# Side-chain swaps in a nanobody designed against MraZ

The binder covered a surface of the transcriptional regulator MraZ made of helices, strands and adjoining loops, where aromatic and aliphatic side chains lay among charged ones. It was a nanobody (VHH) of 113 residues, numbered sequentially here, as is the target, rather than by an antibody scheme.

Target sequence: MQTDYFERKLDDKRRLTIPAELRAEFASGVVLTRGFGKYLHLYPQQIWDREVESALTGSILDERVADLNVKFRRGKTASALDQKQGRVTIEQHLLDYAGIDREVVAVRAGEYFRLIAAENAE

Starting design: DVQLVESGGGLVQPGGSLRLSCAASESILSIVFMAWYRQGPGEQRELVAVIMVLGETMYADSVKGRFTISRDNAKNMVYLLMSNLRPEDTAVYYCNRLNGGPWGQGTQVTVSS

In the starting complex, the binder's CDR2 lay against target F36, Y39, H41 and the strand residues A109, Y112 and R114, and also reached helical D67, L68 and F72. CDR1 met target E51, V52, A55, F72, G110 and Y112, while CDR3 contacted E51 and A55. Framework residue L47 rested on target R64.

All structures and binding effects were predictions from computer models of the interface, not measurements. Each trial made one swap in the incumbent, the best design up to that point, and was compared with it.

## 1. S30→M

Binder S30, in CDR1, only grazed target E51 and E111. The S30→M variant was predicted to be a far worse binder than the incumbent and was dropped. It could not be placed reliably on the target. A long, nonpolar side chain may be a poor substitute for a small hydroxyl group beside these carboxylates.

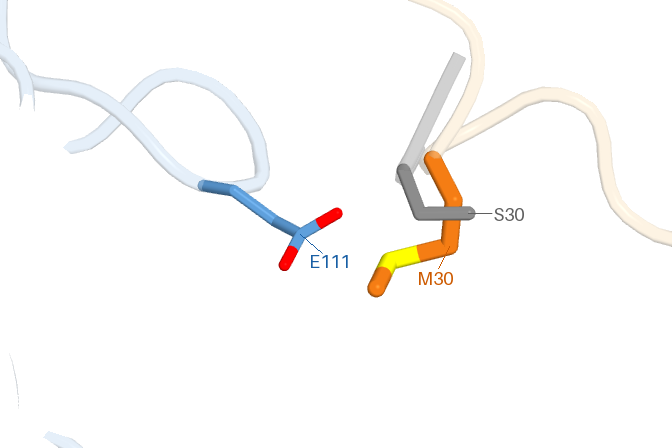
The S30→M swap near target E111, with the old side chain in gray, the new one in orange and the target in blue. These views use one predicted model apiece and draw its polar contacts as dashes; only those that persist from model to model count as bonds in the text.

## 2. V53→Y

Binder V53, in CDR2, packed against target A109 and Y112. After V53→Y, the binder was predicted to show a large loss in affinity, so valine stayed. No dependable binding mode emerged. The compact valine probably suited this spot better than a long aromatic side chain.

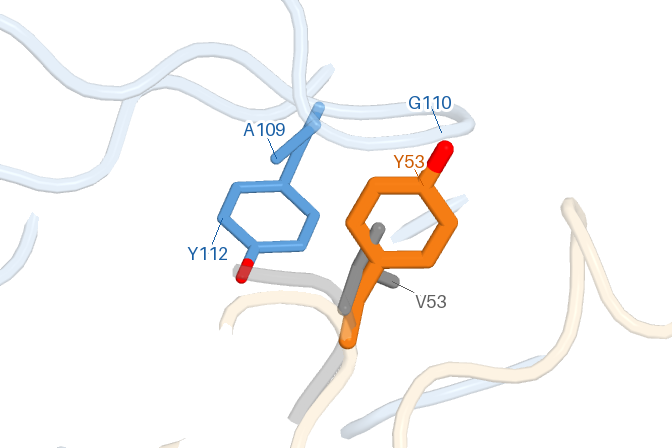
The V53→Y swap with target A109, G110 and Y112.

## 3. L54→Y

Binder L54, also in CDR2, rested on target A109 and R114. The L54→Y variant was expected to bind much more weakly than the incumbent and was discarded. Its position on the target was uncertain. Although aromatic rings can stack on arginine, a rigid ring may not have fitted where the branched leucine did.

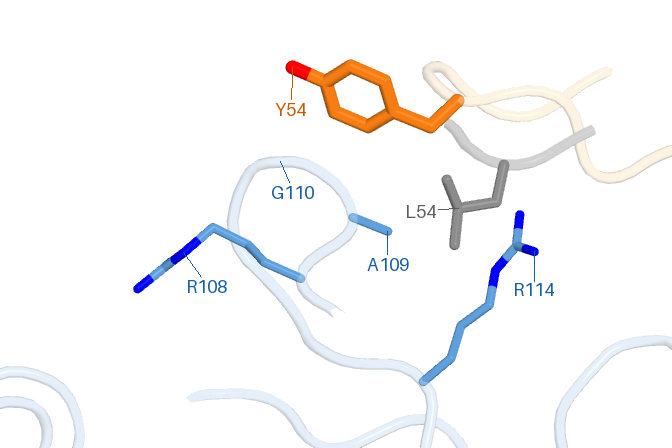
The L54→Y swap with target R108, A109, G110 and R114.

## 4. M58→Q

Binder M58, in CDR2, lay against target F36, D67 and L68. The M58→Q variant was modelled as a far worse binder, and methionine was retained. No trustworthy complex was obtained. Glutamine is similar in length but ends in a polar amide, which was probably a poor partner for the target's phenylalanine and leucine.

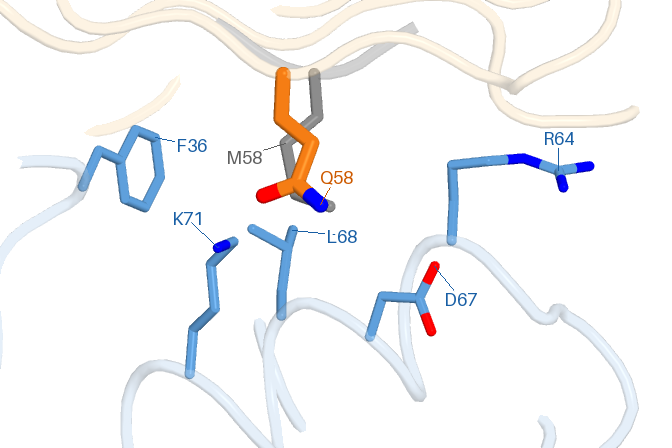
The M58→Q swap with target F36, R64, D67, L68 and K71.

## 5. L54→A

This swap shortened the CDR2 leucine that contacted target A109 and R114. After L54→A, the binder showed a predicted loss in affinity, and the incumbent stood. Alanine only brushed target A109, Y112 and R114. Binder V32 also lost its packing on target Y112, and binder V53 its packing on A109, suggesting that leucine helped seat its neighbours as well as itself.

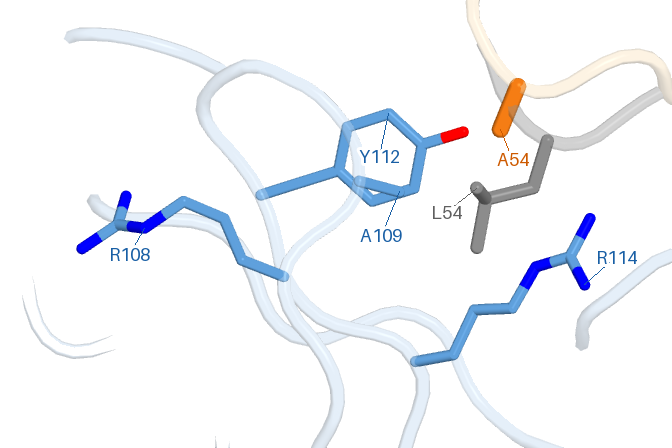
The L54→A swap with target R108, A109, Y112 and R114.

## 6. E56→S

Binder E56, in CDR2, packed on target F36 and Y39, hydrogen-bonded to Y39 and H41, and formed a salt bridge with R114. The E56→S variant was expected to show much weaker binding and was rejected. The model gave it no reliable placement. Serine is uncharged and short, so it could not replace the salt bridge and probably could not span the polar partners.

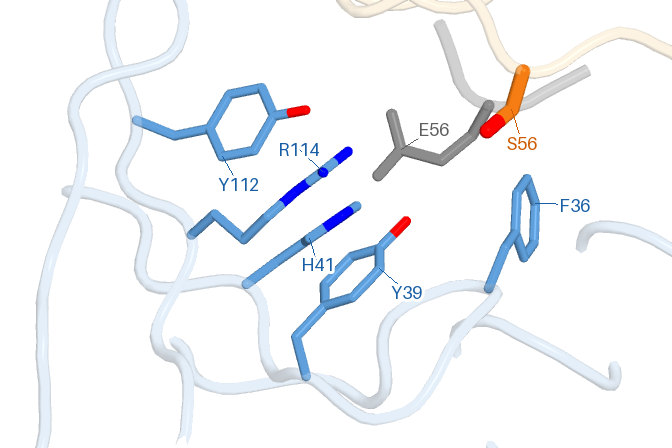
The E56→S swap with target F36, Y39, H41, Y112 and R114.

## 7. E56→D

Here the same glutamate, engaged with target F36, Y39, H41 and R114, was shortened by one methylene. The E56→D variant was predicted to be a better binder and became the incumbent. Aspartate kept the hydrogen bonds, the salt bridge and the packing on F36, though it did not pack on Y39 in this model. Set beside the serine result, this pointed to the carboxylate as the key feature. The contacts did not explain the gain, but a less flexible side chain may cost less to hold in place.

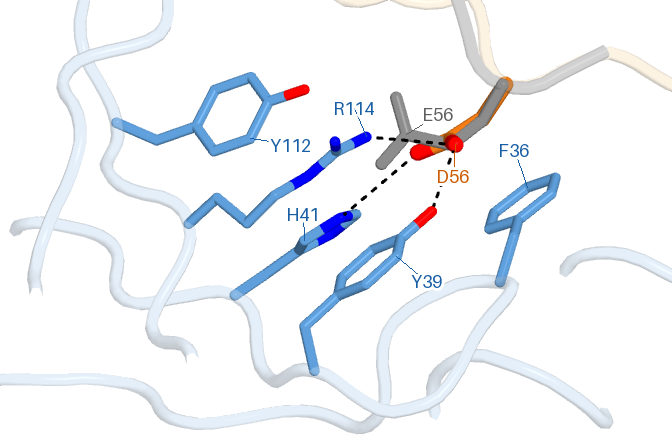
The E56→D swap with target F36, Y39, H41, Y112 and R114.

## 8. I31→R

Binder I31, in CDR1, made no consistent contact with the target. After I31→R, the computed affinity fell far below that of the incumbent, and the swap was dropped. The variant had no well-defined bound position. Lost target contacts could not account for this, and isoleucine may instead have supported the shape of CDR1.

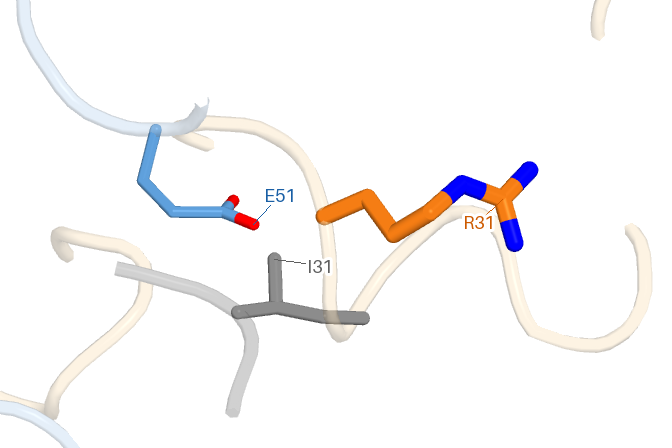
The I31→R swap near target E51.

## 9. V53→I

This swap added one carbon to the CDR2 valine lying on target A109 and Y112. The V53→I variant was expected to bind far more weakly, so valine remained. No reliable complex was found. That so conservative a swap fared badly suggested that the local fit was sensitive to size and shape, and that hydrophobicity alone was not enough.

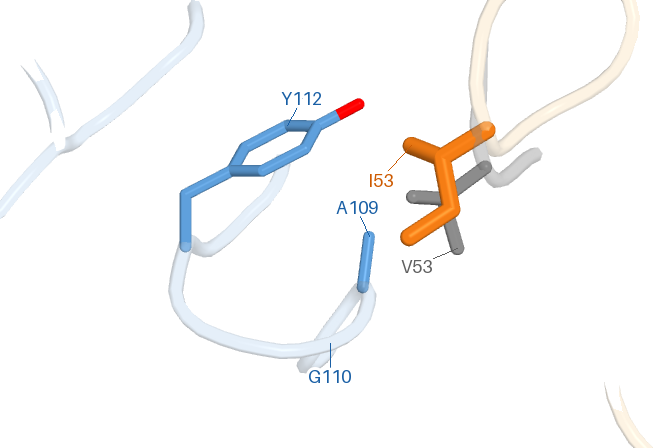
The V53→I swap with target A109, G110 and Y112.

## 10. L98→M

Binder L98, in CDR3, packed on the target's helical A55. The L98→M variant was modelled as a better binder and replaced the incumbent. Methionine kept the A55 contact and also reached target L68, while binder M58 lost its packing on target F36. The longer, unbranched side chain probably helped by bridging these nonpolar helical residues.

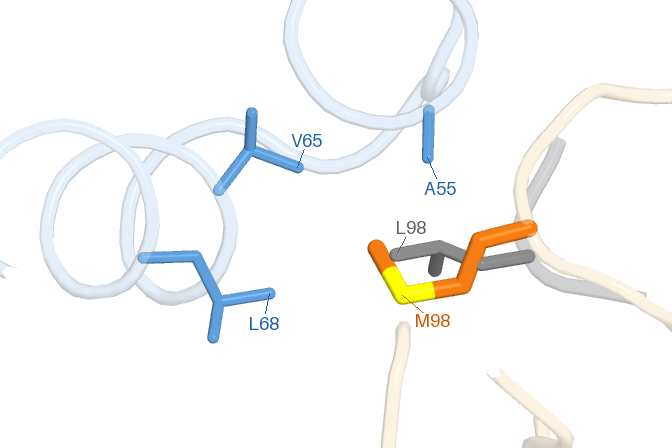
The L98→M swap with target A55, V65 and L68.

## 11. M98→F

The newly installed M98 spanned target A55 and L68. After M98→F, the binder was predicted to suffer a large loss in affinity, and methionine was kept. The variant could not be positioned with confidence. Phenylalanine is also hydrophobic, but its broad, rigid ring probably could not follow the path of the flexible methionine.

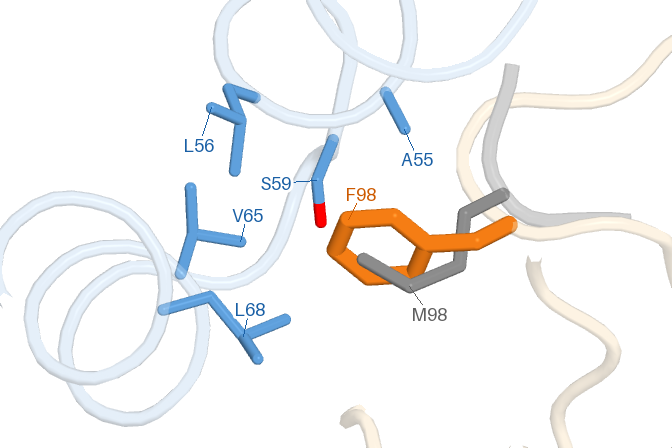
The M98→F variant laid onto the earlier design's pose, with target A55, L56, S59, V65 and L68.

## 12. I31→H

In this incumbent, CDR1 residue I31 made only glancing contact with target E51. The I31→H variant was expected to show much weaker binding and was discarded. Its binding mode was unresolved. As with arginine, a polar replacement may have disturbed a structural role of isoleucine within the binder.

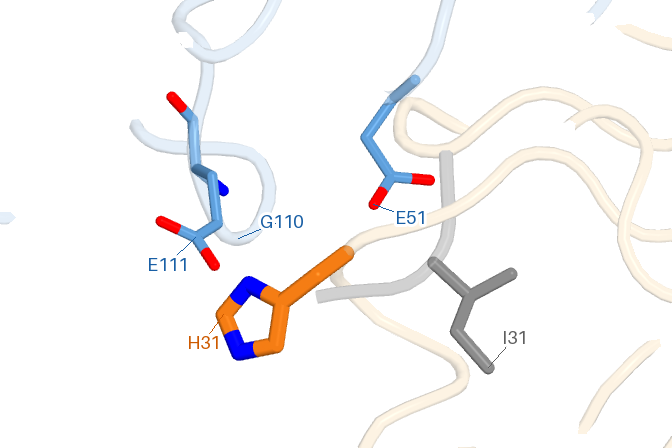
The I31→H variant laid onto the earlier design's pose, with target E51, G110 and E111.

## 13. L54→F

Binder L54 still sat against target A109 and R114. The L54→F variant was predicted to be a far worse binder, leaving the incumbent unchanged. It yielded no credible complex. Since phenylalanine lacks tyrosine's hydroxyl, the ring was the likely problem in both variants. With alanine apparently too small, the site seemed to prefer a medium-sized aliphatic side chain.

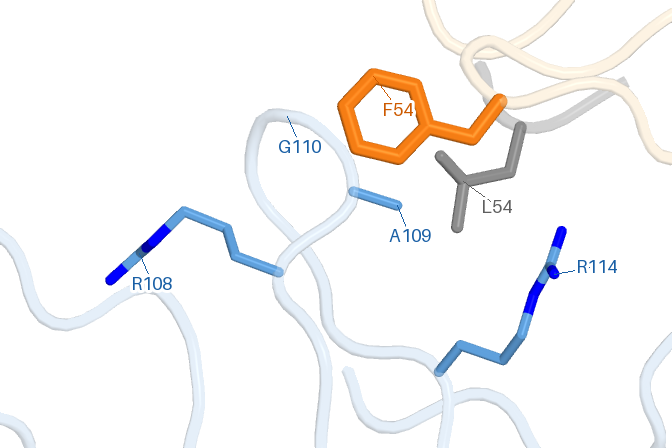
The L54→F swap with target R108, A109, G110 and R114.

## 14. L29→H

Binder L29, in CDR1, lightly touched target G110 and E111 in the incumbent. After L29→H, the predicted affinity was about level with the incumbent's, and the swap was not adopted. Histidine merely brushed G110. The position probably lay too far out on the rim for this change in chemistry to matter.

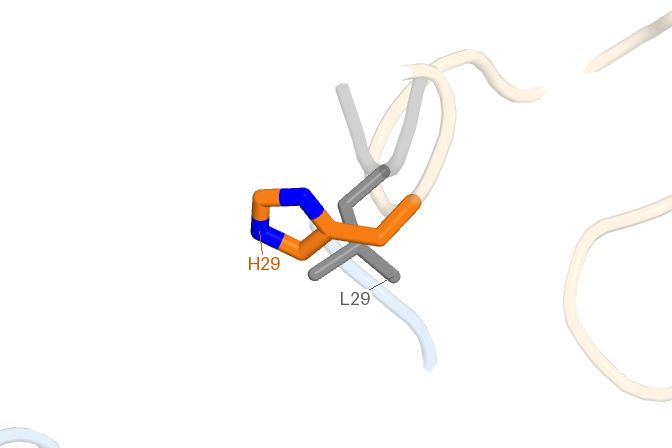
The L29→H swap, with no target residue close enough to be drawn.

## 15. Y59→E

Binder Y59, in CDR2, made marginal contact with target R64. The Y59→E variant was expected to bind about as well as the incumbent, which was retained. The new residue formed a backbone hydrogen bond to R64, but no salt bridge. Placing an acid near an arginine apparently offered little without direct pairing of the charges.

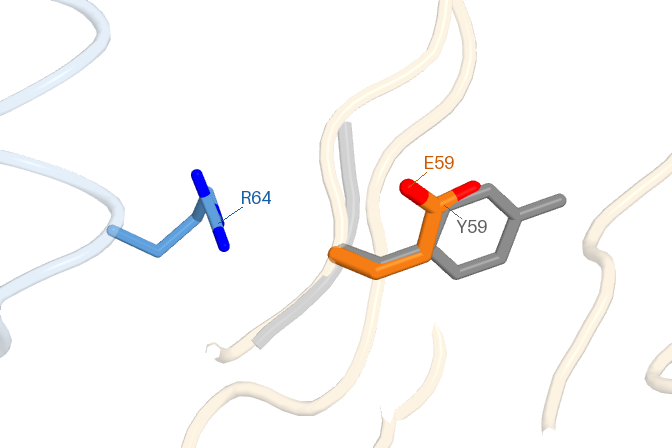
The Y59→E swap with target R64.

## 16. T57→Y

Binder T57, in CDR2, only skimmed target F36. The T57→Y variant was computed to be a better binder and became the incumbent. Tyrosine likewise only skimmed F36, so direct contacts did not explain the gain. An indirect effect on the neighbouring binder residues D56 and M58 was possible.

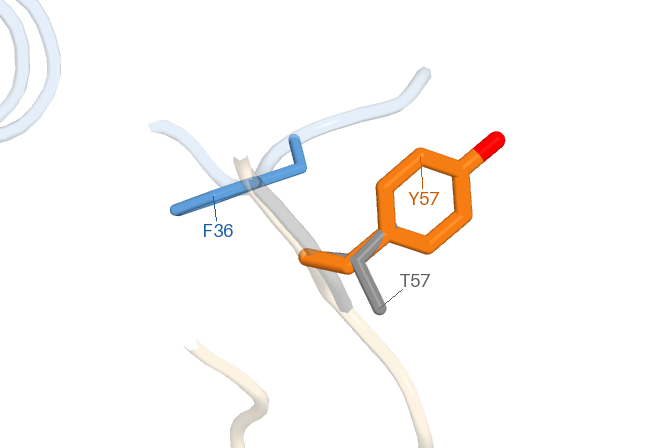
The T57→Y swap with target F36.

## 17. V32→M

Binder V32, in CDR1, packed on target E51 and Y112. After V32→M, the binder showed a predicted loss in affinity, and valine stayed. Methionine kept those contacts and added target Y43 and V52, and binder D56 gained a hydrogen bond to the target F36 backbone.

However, binder L29 and S30 lost their packing on target G110 and E111, respectively, and binder N99 lost its hydrogen bond to the target R50 backbone. Binder D61 also came close to the like-charged target D67. The longer side chain probably shifted the binder at a cost greater than its added packing.

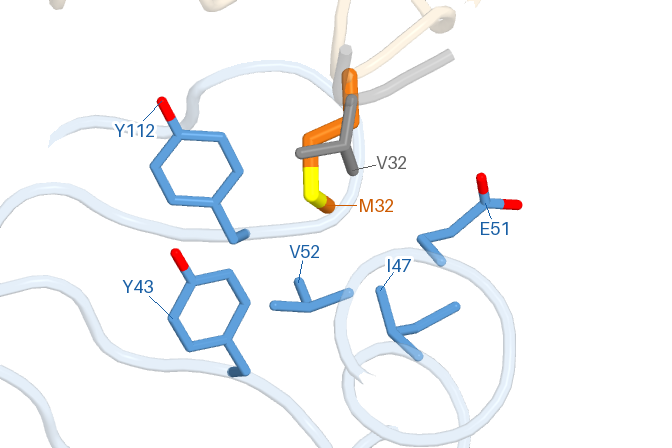
The V32→M swap with target Y43, I47, E51, V52 and Y112.

## 18. I31→R

This swap was repeated on the incumbent now carrying M98 and Y57, in which I31 had no persistent target contact. The I31→R variant was expected to show far weaker binding and was rejected. This time arginine was modelled in a salt bridge with target E51, and binder F33 and M58 gained packing on target L68 and F36, respectively. Binder N99, however, lost its hydrogen bonds to target E51 and the R50 backbone. The salt bridge apparently did not make up for disturbing these bonds or for removing isoleucine from CDR1.

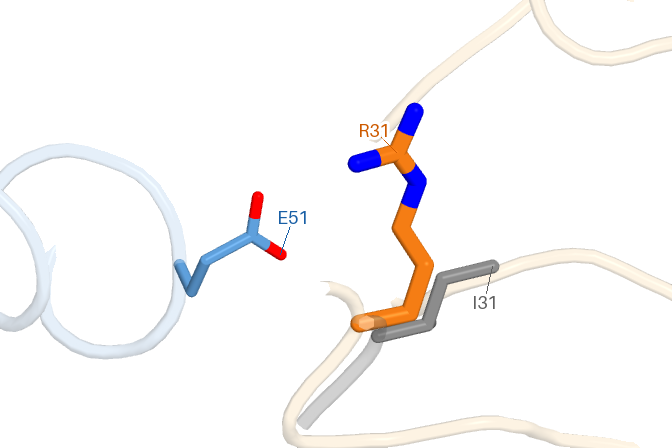
The I31→R swap with target E51.

## 19. V53→Y

This swap was also repeated on the current incumbent, where V53 rested on target A109 and Y112. The V53→Y variant was predicted to be a worse binder and was not kept. Tyrosine spread across target A109, G110, E111 and Y112, with a backbone hydrogen bond to Y112. Binder V32 gained packing on target E111, L54 a backbone hydrogen bond to target R114, and D56 a hydrogen bond to target Y112.

Meanwhile, binder L29 lost its packing on target G110, and binder N99 its hydrogen bond to target E51. As the isoleucine result also suggested, extra bulk here probably unsettled the wider fit.

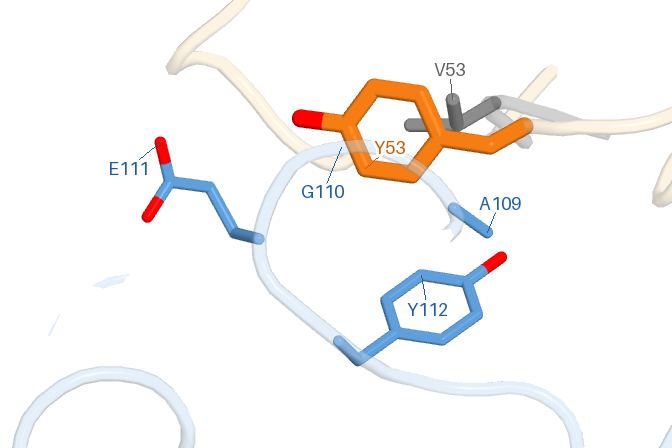
The V53→Y swap with target A109, G110, E111 and Y112.

## The best design

The best design came from trial 16 and combined E56→D, L98→M and T57→Y. It was predicted to bind far better than the starting design, with a confidently modelled interface.

Final design: DVQLVESGGGLVQPGGSLRLSCAASESILSIVFMAWYRQGPGEQRELVAVIMVLGDYMYADSVKGRFTISRDNAKNMVYLLMSNLRPEDTAVYYCNRMNGGPWGQGTQVTVSS

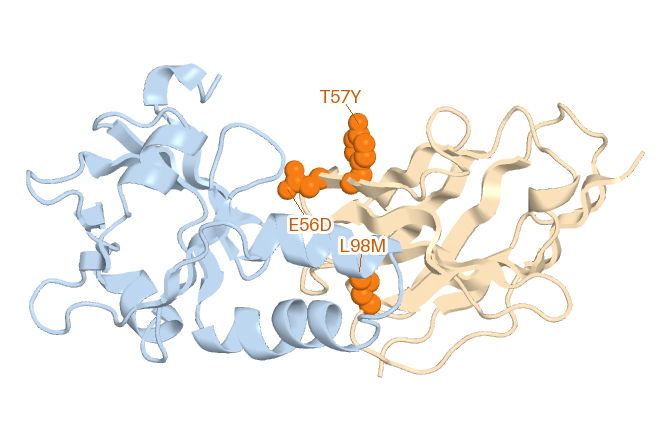
The whole final complex, with the target in pale blue, the binder in pale orange and the side chains that differ from the start as orange spheres.

## What the predictions favor for this target

In CDR2, the predictions favor a carboxylate at binder position 56, preferably aspartate, to engage target Y39, H41 and R114. They favor valine at 53 and leucine at 54 against the target strands around A109, and methionine over glutamine at 58, beside target D67, L68 and K71. Tyrosine is preferred to threonine at 57, for reasons the contacts left open.

In CDR1, they favor a compact valine at 32 against target E51 and Y112, with serine retained at 30 and isoleucine at 31. In CDR3, they favor a flexible, nonpolar methionine at 98, reaching target A55 and L68. Positions 29 and 59 tolerated the swaps tried.

Other binder residues contributed to the final interface but were never varied. F33 packed on target V52, A55 and F72, and M52 on target F36, H41, F72 and Y112. R97 formed a salt bridge with target E51, and N99 hydrogen-bonded to E51 and the R50 backbone. Framework L47 and A60 packed on target R64, which also paired with binder D61.

The predictions argue against extra bulk at 30, 32 and 53, aromatic rings at 54 and 98, alanine at 54, loss of the acid at 56, and polar replacements at 31 and 58. New local contacts were not enough on their own: the swaps in trials 17 to 19 all added some, but each cost N99 hydrogen bonding and lowered the predicted affinity.